Editing a nanobody against a bacterial terminase

Target, a bacterial terminase: MKPPKYLKRPGRQLFRRIQAEYGITDAGGIALLVRAAECQDRLAAAWKIIDEEGEVTRDRYGNSRLHPAMALEKDARAGFLQAMKQLNLDVEPLKSPGRQGKKF

Starting binder, a nanobody: QVQLQESGGGLVQAGGSLRLSCAASGSISRLNSVGWYRQAPGKQRELVAHSILGAVTSYADSVKGRFTISRDNAKNTVYLQMNSLKPEDTAVYYCNAEKWNRDGDLVEYWGQGTQVTVSS

Computed backbone of the complex, before any changes:
């Protein structure tokens, strides 16, 4: 199964890695994996901004403010974790052939 | 740039336990993944445990149920709890991390390794 074309490198890499290890083929599982991959793209984008600009900015009065990308990171991380929880991947990888996931 | 430093290795009797630590020079919450690998003399380096953002955890079949990877984001430290150690667990253990850099490349970082020796 190919990852959706709109995914960036972080999301595509996550999609391929998880699909290869767990053999996810059902439509529900694929949809959740796509959601997790989308969140991974947003996480990587937020991390790049934070790396380049720092966690703290200054307003026009010189006061320190948390960078807006910190909120993006928080929301994307929460979405990623929720999608992975719903995907119900156990700590054990699936055995070939096919998926036999356990509750997460 | 991420610097990783392992500690906690040593000599232990079979059946014993050790906890390895990996201190990172930066925030581990923004690493794509963290993990542990090991290399025994004359063998290739192998994955022991791997964690993507704390949500997706994989273990080598030979260590499942005995080893646990964990992290403490406040201390920027990754752990490997090793229980029920066997002589075949003897190896140098390496901490590994992956980070997306500014150019959009996934970069790997490695620690120097810590020796674990399990005697009969």
């Amino acid at each position: 199964m190919k990852p959706p074309k709109y995914l960036k490198r972080p999301g595509r890499q996550l999609f391929r890695r998880i699909q290869a290890e767990y053999g996810i083929t059902d439509a529900g599982g694929i949809a959740l994996l796509v959601r997790a991959a989308e969140c991974q793209d947003r996480l990587a984008a937020a991390w790049k901004i934070i790396d380049e600009e720092g966690e703290v900015t200054r307003d026009r009065y010189g006061n320190s403010r948390l960078h807006p990308a910190m909120a993006l990171e928080k929301d994307a991380r929460a979405g990623f974790l929720q999608a992975m929880k719903q995907l119900n991947l156990d700590v054990e990888p699936l055995k070939s052939p096919g998926r036999q996931g356990k509750k997460f | 740039q991420v610097q990783l430093q392992e500690s906690g290795g040593g000599l232990v009797q079979a059946g014993g336990s050790l906890r390895l630590s990996c201190a990172a020079s930066g925030s581990i919450s923004r690493l794509n993944s963290v993990g542990w690998y090991r290399q025994a003399p004359g063998k290739q380096r192998e994955l022991v445990a791997h964690s993507i953002l704390g949500a997706v955890t994989s273990y080598a079949d030979s260590v499942k149920g005995r080893f646990t990877i964990s992290r403490d984001n406040a201390k920027n430290t990754v752990y490997l709890q090793m229980n029920s150690l066997k002589p075949e667990d003897t190896a140098v253990y390496y901490c590994n991390a992956e980070k997306w850099n500014r150019d959009g490349d996934l970069v790997e970082y490695w620690g120097q390794g810590t020796q674990v020796t399990v005697s009969s």

All structures and binding effects described here were predicted by computation, and none was measured in a laboratory.

1. The variant p.Ile52Val/p.Ala55Glu changed two residues in the binder's CDR2 loop (numbered sequentially along the chain). Ile52 had rested against target Leu14, and Ala55 against target Phe80 and Met84. With these edits, binding was expected to decrease sharply relative to the starting design, which remained the running best. No reliable complex emerged. A carboxylate beside nonpolar side chains was a plausible cause, although the shorter valine could have contributed.

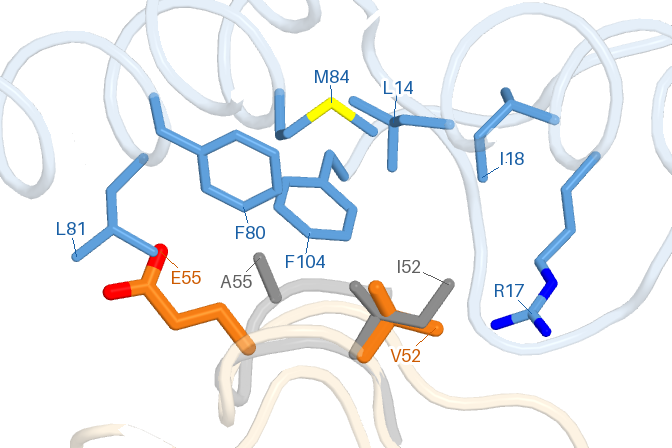
The p.Ile52Val/p.Ala55Glu variant laid onto the earlier pose, with old side chains in gray, new ones in orange and target residues, including Leu14, Phe80 and Met84, in blue. In every panel, a dashed line is a polar contact in that particular model; the discussion ignores those that don't recur across predictions.

2. In p.Leu31Phe/p.Ala55Met, two nonpolar side chains grew. Leu31, in CDR1, had only grazed target Trp47, while Ala55 lay against target Phe80 and Met84. The pair was predicted to destabilize the complex severely and was dropped. The binder could not be placed with confidence. Crowding was a possible explanation, but neither edit was tested alone.

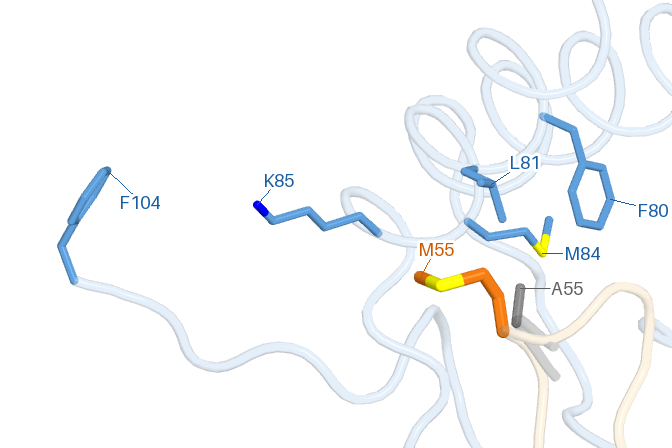
The p.Ala55Met edit with target Phe80, Leu81 and Met84.

3. The edit p.Trp100Tyr exchanged one aromatic residue for another in CDR3, where the tryptophan had lain against target Arg9, Pro10 and Gln13. The variant was computed to be about equivalent to the running best and was not adopted. Tyrosine met target Pro10, Gln40 and Trp47. Binder Ile52 gained contact with target Arg17, while binder Gly104 lost its backbone hydrogen bond to target Arg9. Gains and losses apparently balanced.

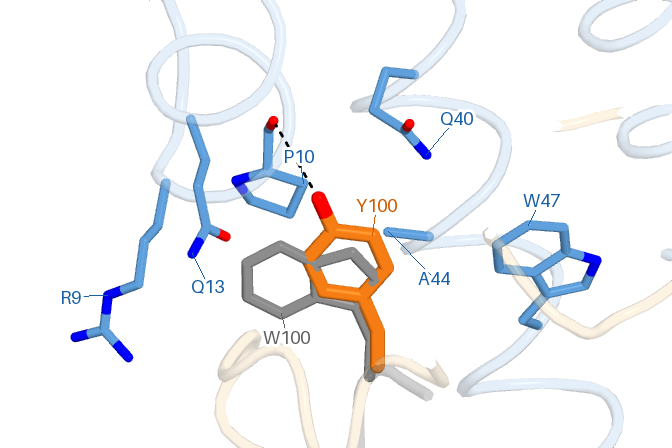
The p.Trp100Tyr edit among target Arg9, Pro10, Gln13, Gln40 and Trp47.

4. The variant p.Ser33Ala/p.Ala55Val/p.Ser58Asn spanned CDR1 and CDR2. Ser33 had brushed target Arg17, Ala55 had contacted target Phe80 and Met84, and Ser58 had hydrogen-bonded to target Glu21. Binding was expected to decrease, so the running best stood. Ala33 and Asn58 preserved the old contacts, while Val55 met target Phe80, Leu81 and Val91 but no longer Met84. New contacts formed with target Leu43 and Tyr22, but binder Lys99 lost its salt bridge to target Asp51. The losses may have outweighed the gains, though no single edit could be blamed.

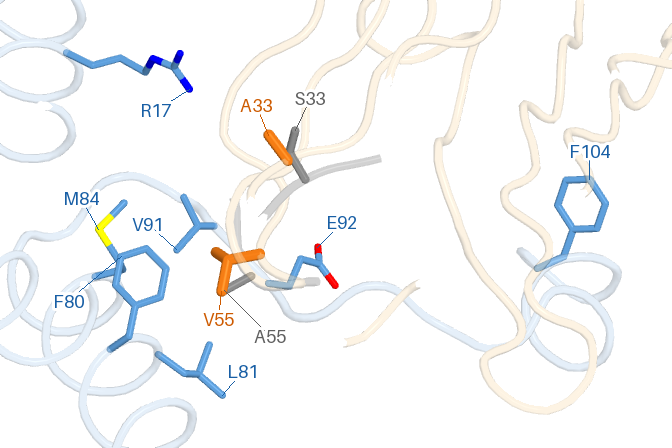
The p.Ser33Ala/p.Ala55Val edits with target Arg17, Phe80, Leu81, Met84 and Val91.

5. The edit p.Glu98Asp shortened an acidic CDR3 side chain that had formed a salt bridge with target Arg17. It was predicted to leave the stability of the complex essentially unchanged and was not kept. Aspartate scarcely reached the arginine, which now also contacted binder Ile52. A close salt bridge thus seemed dispensable, at least with a negative charge still nearby.

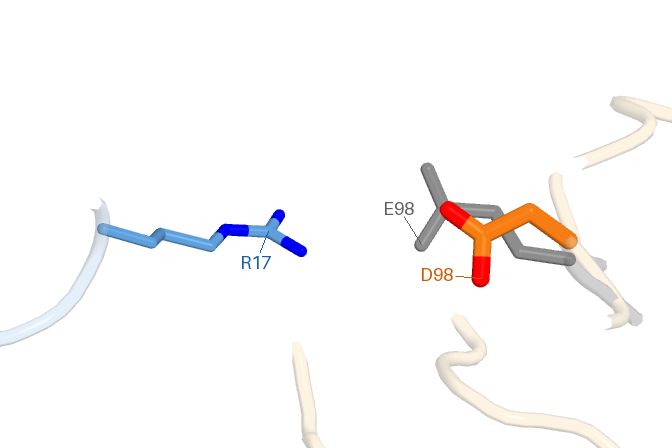
The p.Glu98Asp edit beside target Arg17.

6. The variant p.Ala55Ile/p.Gly104Asp/p.Asp105Tyr altered CDR2 and CDR3. Ala55 had touched target Phe80 and Met84, while target Arg9 had formed a hydrogen bond with the Gly104 backbone and a salt bridge with Asp105. The variant was computed to be better and became the running best. In a shifted pose, Ile55 covered target Phe80, Leu81 and Met84, Asp104 lay against target Arg9 and Pro10, and Tyr105 against that same arginine. Binder Leu53 added target Gln40 and Leu43, and binder Val56 traded target Ile18 for Phe80. Fuller nonpolar packing probably helped, but the three edits shared the credit.

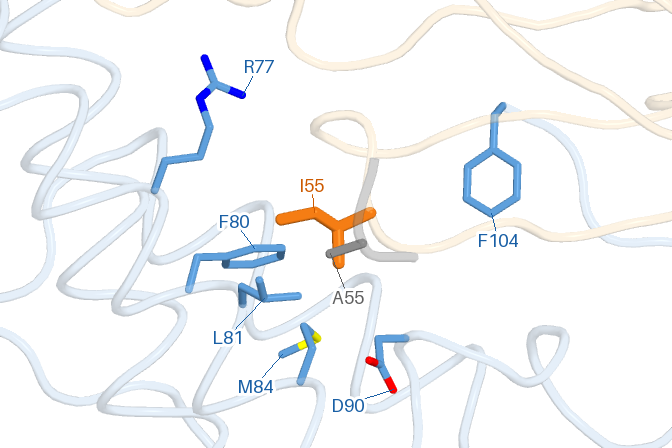
The p.Ala55Ile edit with target Phe80, Leu81, Met84 and Asp90.

7. In p.His50Gln/p.Lys99Asn/p.Tyr105Asp, one CDR2 residue and two CDR3 residues changed. His50 had made marginal contact with target Glu21, as had Lys99 with target Asp51, while Tyr105 had leaned on target Arg9. Binding was expected to fall far below that of the running best, and the variant was discarded. No dependable pose was obtained. The earlier contacts did not explain so large a loss, particularly as the starting design had accommodated Asp105.

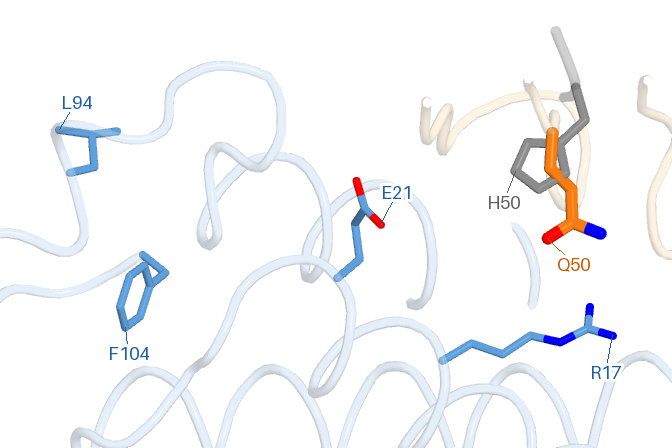
The p.His50Gln edit near target Arg17 and Glu21.

8. The variant p.Leu53Phe/p.Asp104Tyr/p.Tyr105Trp placed larger aromatic residues in CDR2 and CDR3. Leu53 had nestled among target Gln40, Leu43, Trp47 and Phe80, Asp104 had touched target Arg9 and Pro10, and Tyr105 had shared that arginine. The edits were predicted to destabilize the complex greatly and were dropped. The pose moved, with Phe53 now against target Gln13, Leu14, Arg17, Ile18 and Phe80, Tyr104 against target Pro10 and Ala44, and Trp105 against target Arg9. Binder Val56 lost target Phe80 and Met84, suggesting that the ring at 53 may have displaced CDR2.

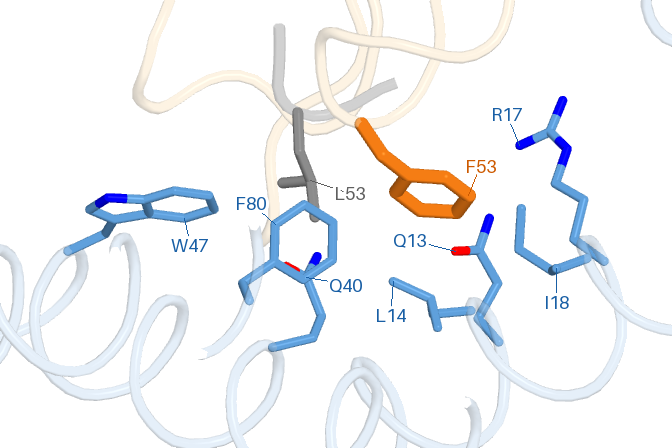
The p.Leu53Phe edit among target Leu14, Arg17, Ile18, Trp47 and Phe80.

9. The edit p.Arg30Ser removed a long, positively charged side chain from CDR1. Arg30 had stretched across target Trp47 and Ile50 and formed salt bridges with target Glu55 and Glu73. The variant was computed to be far worse than the running best and was rejected. It gave no trustworthy pose, presumably because serine could supply neither the charge nor the packing surface of arginine.

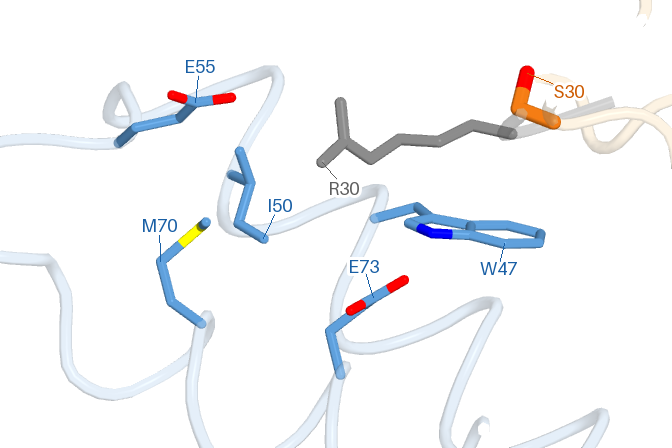
The p.Arg30Ser edit with target Trp47, Ile50, Glu55 and Glu73.

10. The edit p.Leu53Lys introduced a charge in CDR2, where leucine had contacted target Gln40, Leu43, Trp47 and Phe80. Binding was expected to decrease steeply, and the running best was retained. The modelled binder found no convincing position. Lysine would probably have had to shed water to enter this largely nonpolar site, with little compensation for its charge.

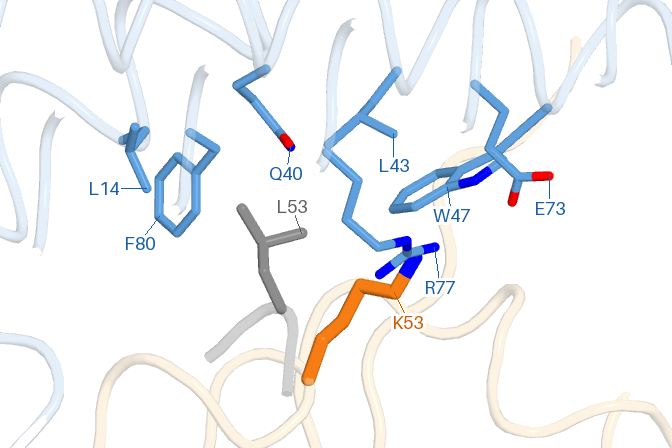
The p.Leu53Lys variant laid onto the earlier pose, with target Gln40, Leu43, Trp47 and Phe80.

11. The variant p.Arg30Met/p.Glu98Tyr removed two charges. Arg30 had paired with target Glu55 and Glu73 while lying on Trp47 and Ile50, and Glu98 had paired with target Arg17. The predicted outcome was a strongly destabilized complex, and neither edit was kept. No reliable structure resulted. Methionine offered a long side chain but no ion pair, so lost charge pairing at either position, or both, was a likely cause.

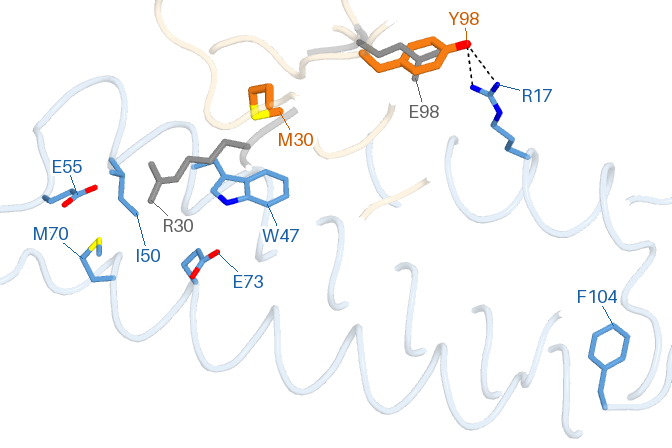
The p.Arg30Met/p.Glu98Tyr edits with target Arg17, Trp47, Glu55 and Glu73.

12. The edit p.Glu98Gln replaced the binder's salt-bridge partner for target Arg17 with a neutral amide of similar size. Against the running best, it was computed to be far worse and was set aside. The pose was too uncertain to assign contacts. Since aspartate had been tolerated here in the starting design, negative charge appeared to matter more than side-chain length.

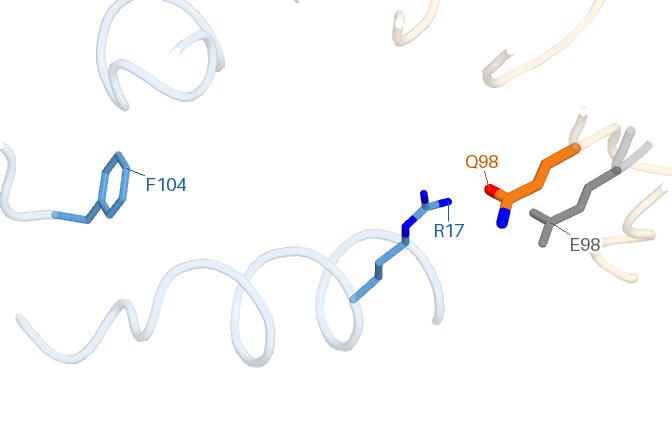
The p.Glu98Gln edit with target Arg17 and Phe104.

13. In p.Ser33Thr/p.Arg102Gly, CDR1 gained a methyl group and CDR3 lost a side chain. Ser33 had grazed target Arg17, while Arg102 had made a backbone hydrogen bond with target Lys48 and a salt bridge with target Glu52. Binding was expected to stay roughly level with the running best, which was kept. Thr33 and Gly102 made only glancing contacts. As the pose shifted, binder Asn32, Trp100 and Asp103 gained interactions with target Trp47, Gln13 and Lys8, respectively, while binder Leu53, Asp104 and Tyr105 each gave up some packing. The rearrangement may have offset the missing salt bridge.

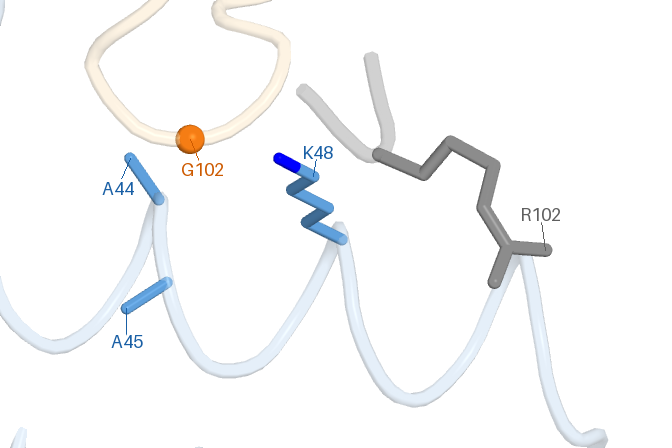
The p.Arg102Gly edit, with the old binder laid onto the new pose, near target Ala44, Ala45 and Lys48.

14. The edit p.Val107Glu put an acidic residue at a CDR3 position that had made no lasting contact with the target. It was predicted to stabilize the complex, and the variant became the running best. Glutamate made no lasting contact either, and binder Leu53 lost its packing against target Leu43. The contacts did not account for the improvement.

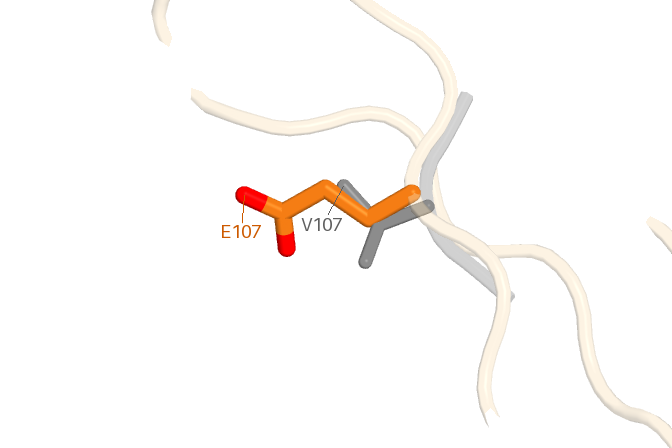
The p.Val107Glu edit, with no target residue close enough to be drawn.

15. The variant p.Arg30Ser/p.Trp100Tyr combined edits in CDR1 and CDR3. Arg30 had engaged target Trp47, Ile50, Glu55 and Glu73, and Trp100 had covered target Arg9, Pro10 and Gln13. The pair was computed to be far worse than the running best and was dropped. In an altered pose, Ser30 retained only target Trp47, while Tyr100 touched target Pro10 and hydrogen-bonded to Gln13. Binder His50 and Ile52 lost target Arg17, and His50 also lost target Glu21. Removal of Arg30 was the likelier cause, given its effect alone in variant 9.

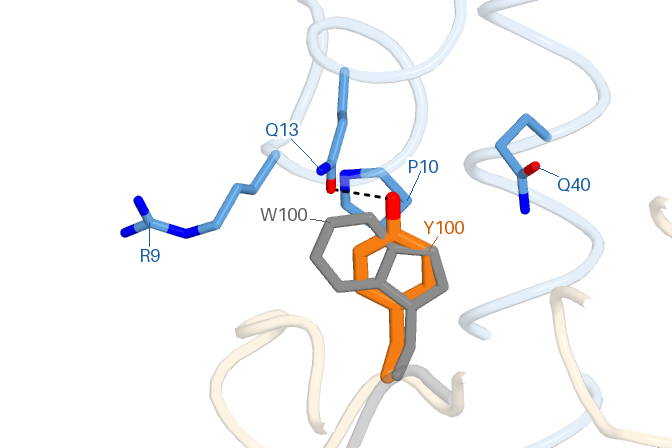
The p.Trp100Tyr edit with target Arg9, Pro10, Gln13 and Gln40.

16. The variant p.Ile52Leu/p.Trp100Tyr changed CDR2 and CDR3. Ile52 had rested on target Arg17, and Trp100 on target Arg9, Pro10 and Gln13. Binding was expected to increase, and both edits entered the running best. Leu52 only skimmed target Leu14, Arg17, Ile18 and Phe80, while Tyr100 met target Pro10 and hydrogen-bonded to Gln13. With a shift in pose, binder Arg30 and Lys99 both formed salt bridges to target Asp51, and binder Leu53 regained target Leu43. These gains may have outweighed the loss of target Glu73 by Arg30 and of target Arg17 and Glu21 by binder His50. Tyr100 alone had been neutral in an earlier background, so the benefit could have come from Leu52 or from the combination.

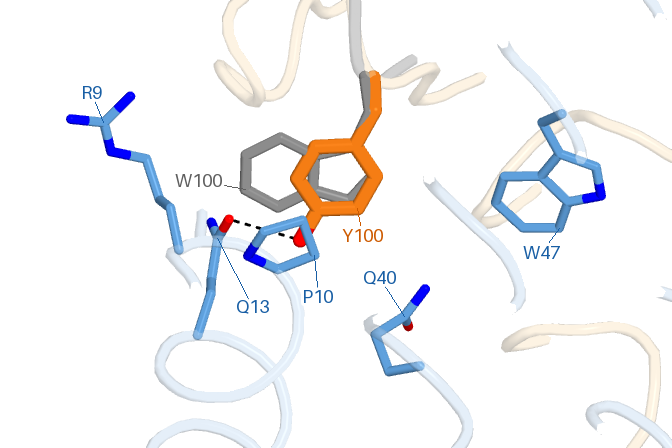
The p.Trp100Tyr edit with target Arg9, Pro10, Gln13, Gln40 and Trp47.

17. In p.Leu52Val/p.Ile55Tyr/p.Lys99Asp, two CDR2 side chains changed size and a CDR3 charge was reversed. Leu52 had lightly touched target Leu14, Arg17, Ile18 and Phe80, Ile55 had lain against target Phe80, Leu81, Met84 and Asp90, and Lys99 had paired with target Asp51. The edits were predicted to destabilize the complex severely and were discarded. No credible pose emerged. Repulsion between Asp99 and target Asp51, crowding by tyrosine and a poor fit of valine were all possible causes.

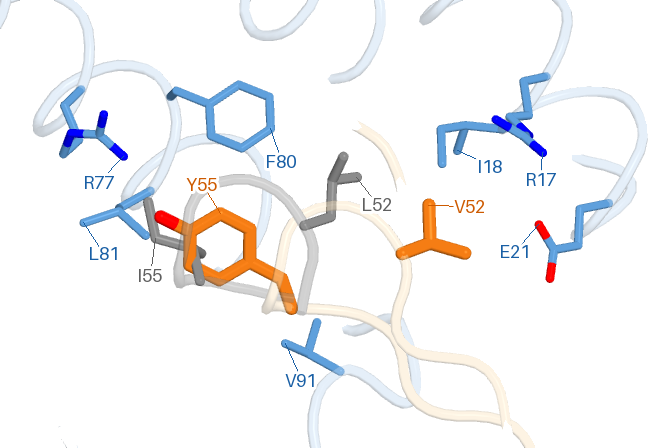
The p.Leu52Val/p.Ile55Tyr edits with target Arg17, Ile18, Phe80 and Leu81.

18. The variant p.Leu53Tyr/p.Ser58Thr was confined to CDR2. Leu53 had fitted against target Leu43, Trp47 and Phe80, with a backbone hydrogen bond to target Arg77, and Ser58 had brushed target Arg99. It was computed to be far worse than the running best and was not kept. The pose changed, placing Tyr53 against target Leu14, Gln40 and Phe80. Thr58 grazed target Phe104, which binder Val56 now contacted while losing target Met84, and binder Asn32 lost its hydrogen bond to target Gln40. As in variant 8, a ring at 53 seemed too bulky, although neither ring was tested alone.

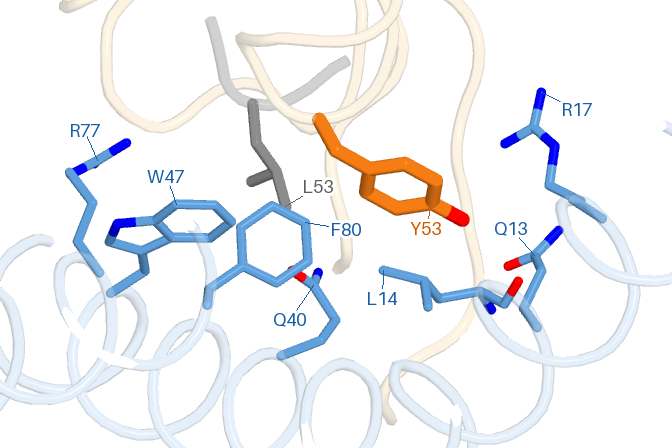
The p.Leu53Tyr edit among target Leu14, Gln40, Trp47, Arg77 and Phe80.

19. The variant p.Ser29Gly/p.Leu31Thr/p.Asp104Tyr altered CDR1 and CDR3. Ser29 had made a backbone hydrogen bond to target Arg77, Leu31 had grazed target Trp47, and Asp104 had touched target Arg9 and Pro10 while forming a salt bridge with target Lys48. Binding was expected to decrease, and the running best stood. Despite a shift in pose, Gly29 and Thr31 preserved the old contacts. Tyr104 lay against target Pro10, Ala44 and Lys48 without the salt bridge. That loss was a plausible cause, though a more flexible CDR1 could also have contributed.

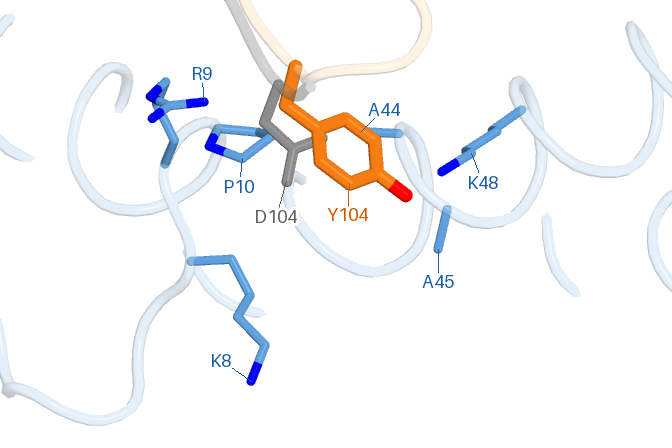
The p.Asp104Tyr edit with target Arg9, Pro10, Ala44 and Lys48.

The best design overall was variant 16, which carried p.Ile52Leu/p.Ala55Ile/p.Trp100Tyr/p.Gly104Asp/p.Asp105Tyr/p.Val107Glu, accumulated from variants 6, 14 and 16. It was predicted to bind far better than the starting design, with a confidently modelled interface.

Final binder: QVQLQESGGGLVQAGGSLRLSCAASGSISRLNSVGWYRQAPGKQRELVAHSLLGIVTSYADSVKGRFTISRDNAKNTVYLQMNSLKPEDTAVYYCNAEKYNRDDYLEEYWGQGTQVTVSS

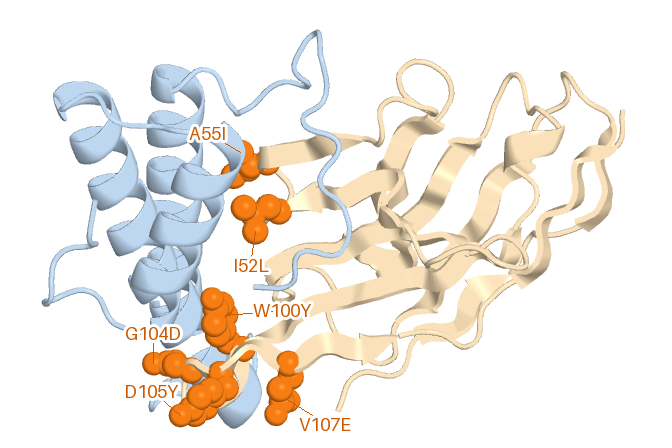
The whole final complex, with the target in pale blue, the binder in pale orange and the side chains that differ from the start as orange spheres.

Against this target, the predictions favored aliphatic side chains in CDR2. Binder Leu53 fitted against target Leu43, Trp47 and Phe80, while binder Ile55 and Val56 covered the patch around target Phe80 and Met84. Around this core, they favored complementary charges, most clearly arginine at binder position 30, reaching across target Trp47 to acidic residues, and an acid at 98 facing target Arg17. Binder Lys99 and Asp104, paired with target Asp51 and Lys48, were supported only by combined edits, as were Leu52 and the tyrosines at 100 and 105 beside target Arg9, Pro10 and Gln13. Binder Glu107 was favored without an evident structural reason, and Arg102 appeared replaceable.

The predictions argued most directly against trimming binder Arg30 to serine, neutralizing position 98 or placing lysine at 53. With less certainty, because other edits came with them, they also disfavored aromatic rings at 53, valine at 52, loss of lysine at 99, tyrosine at 104, and glutamate, methionine, valine or tyrosine at 55.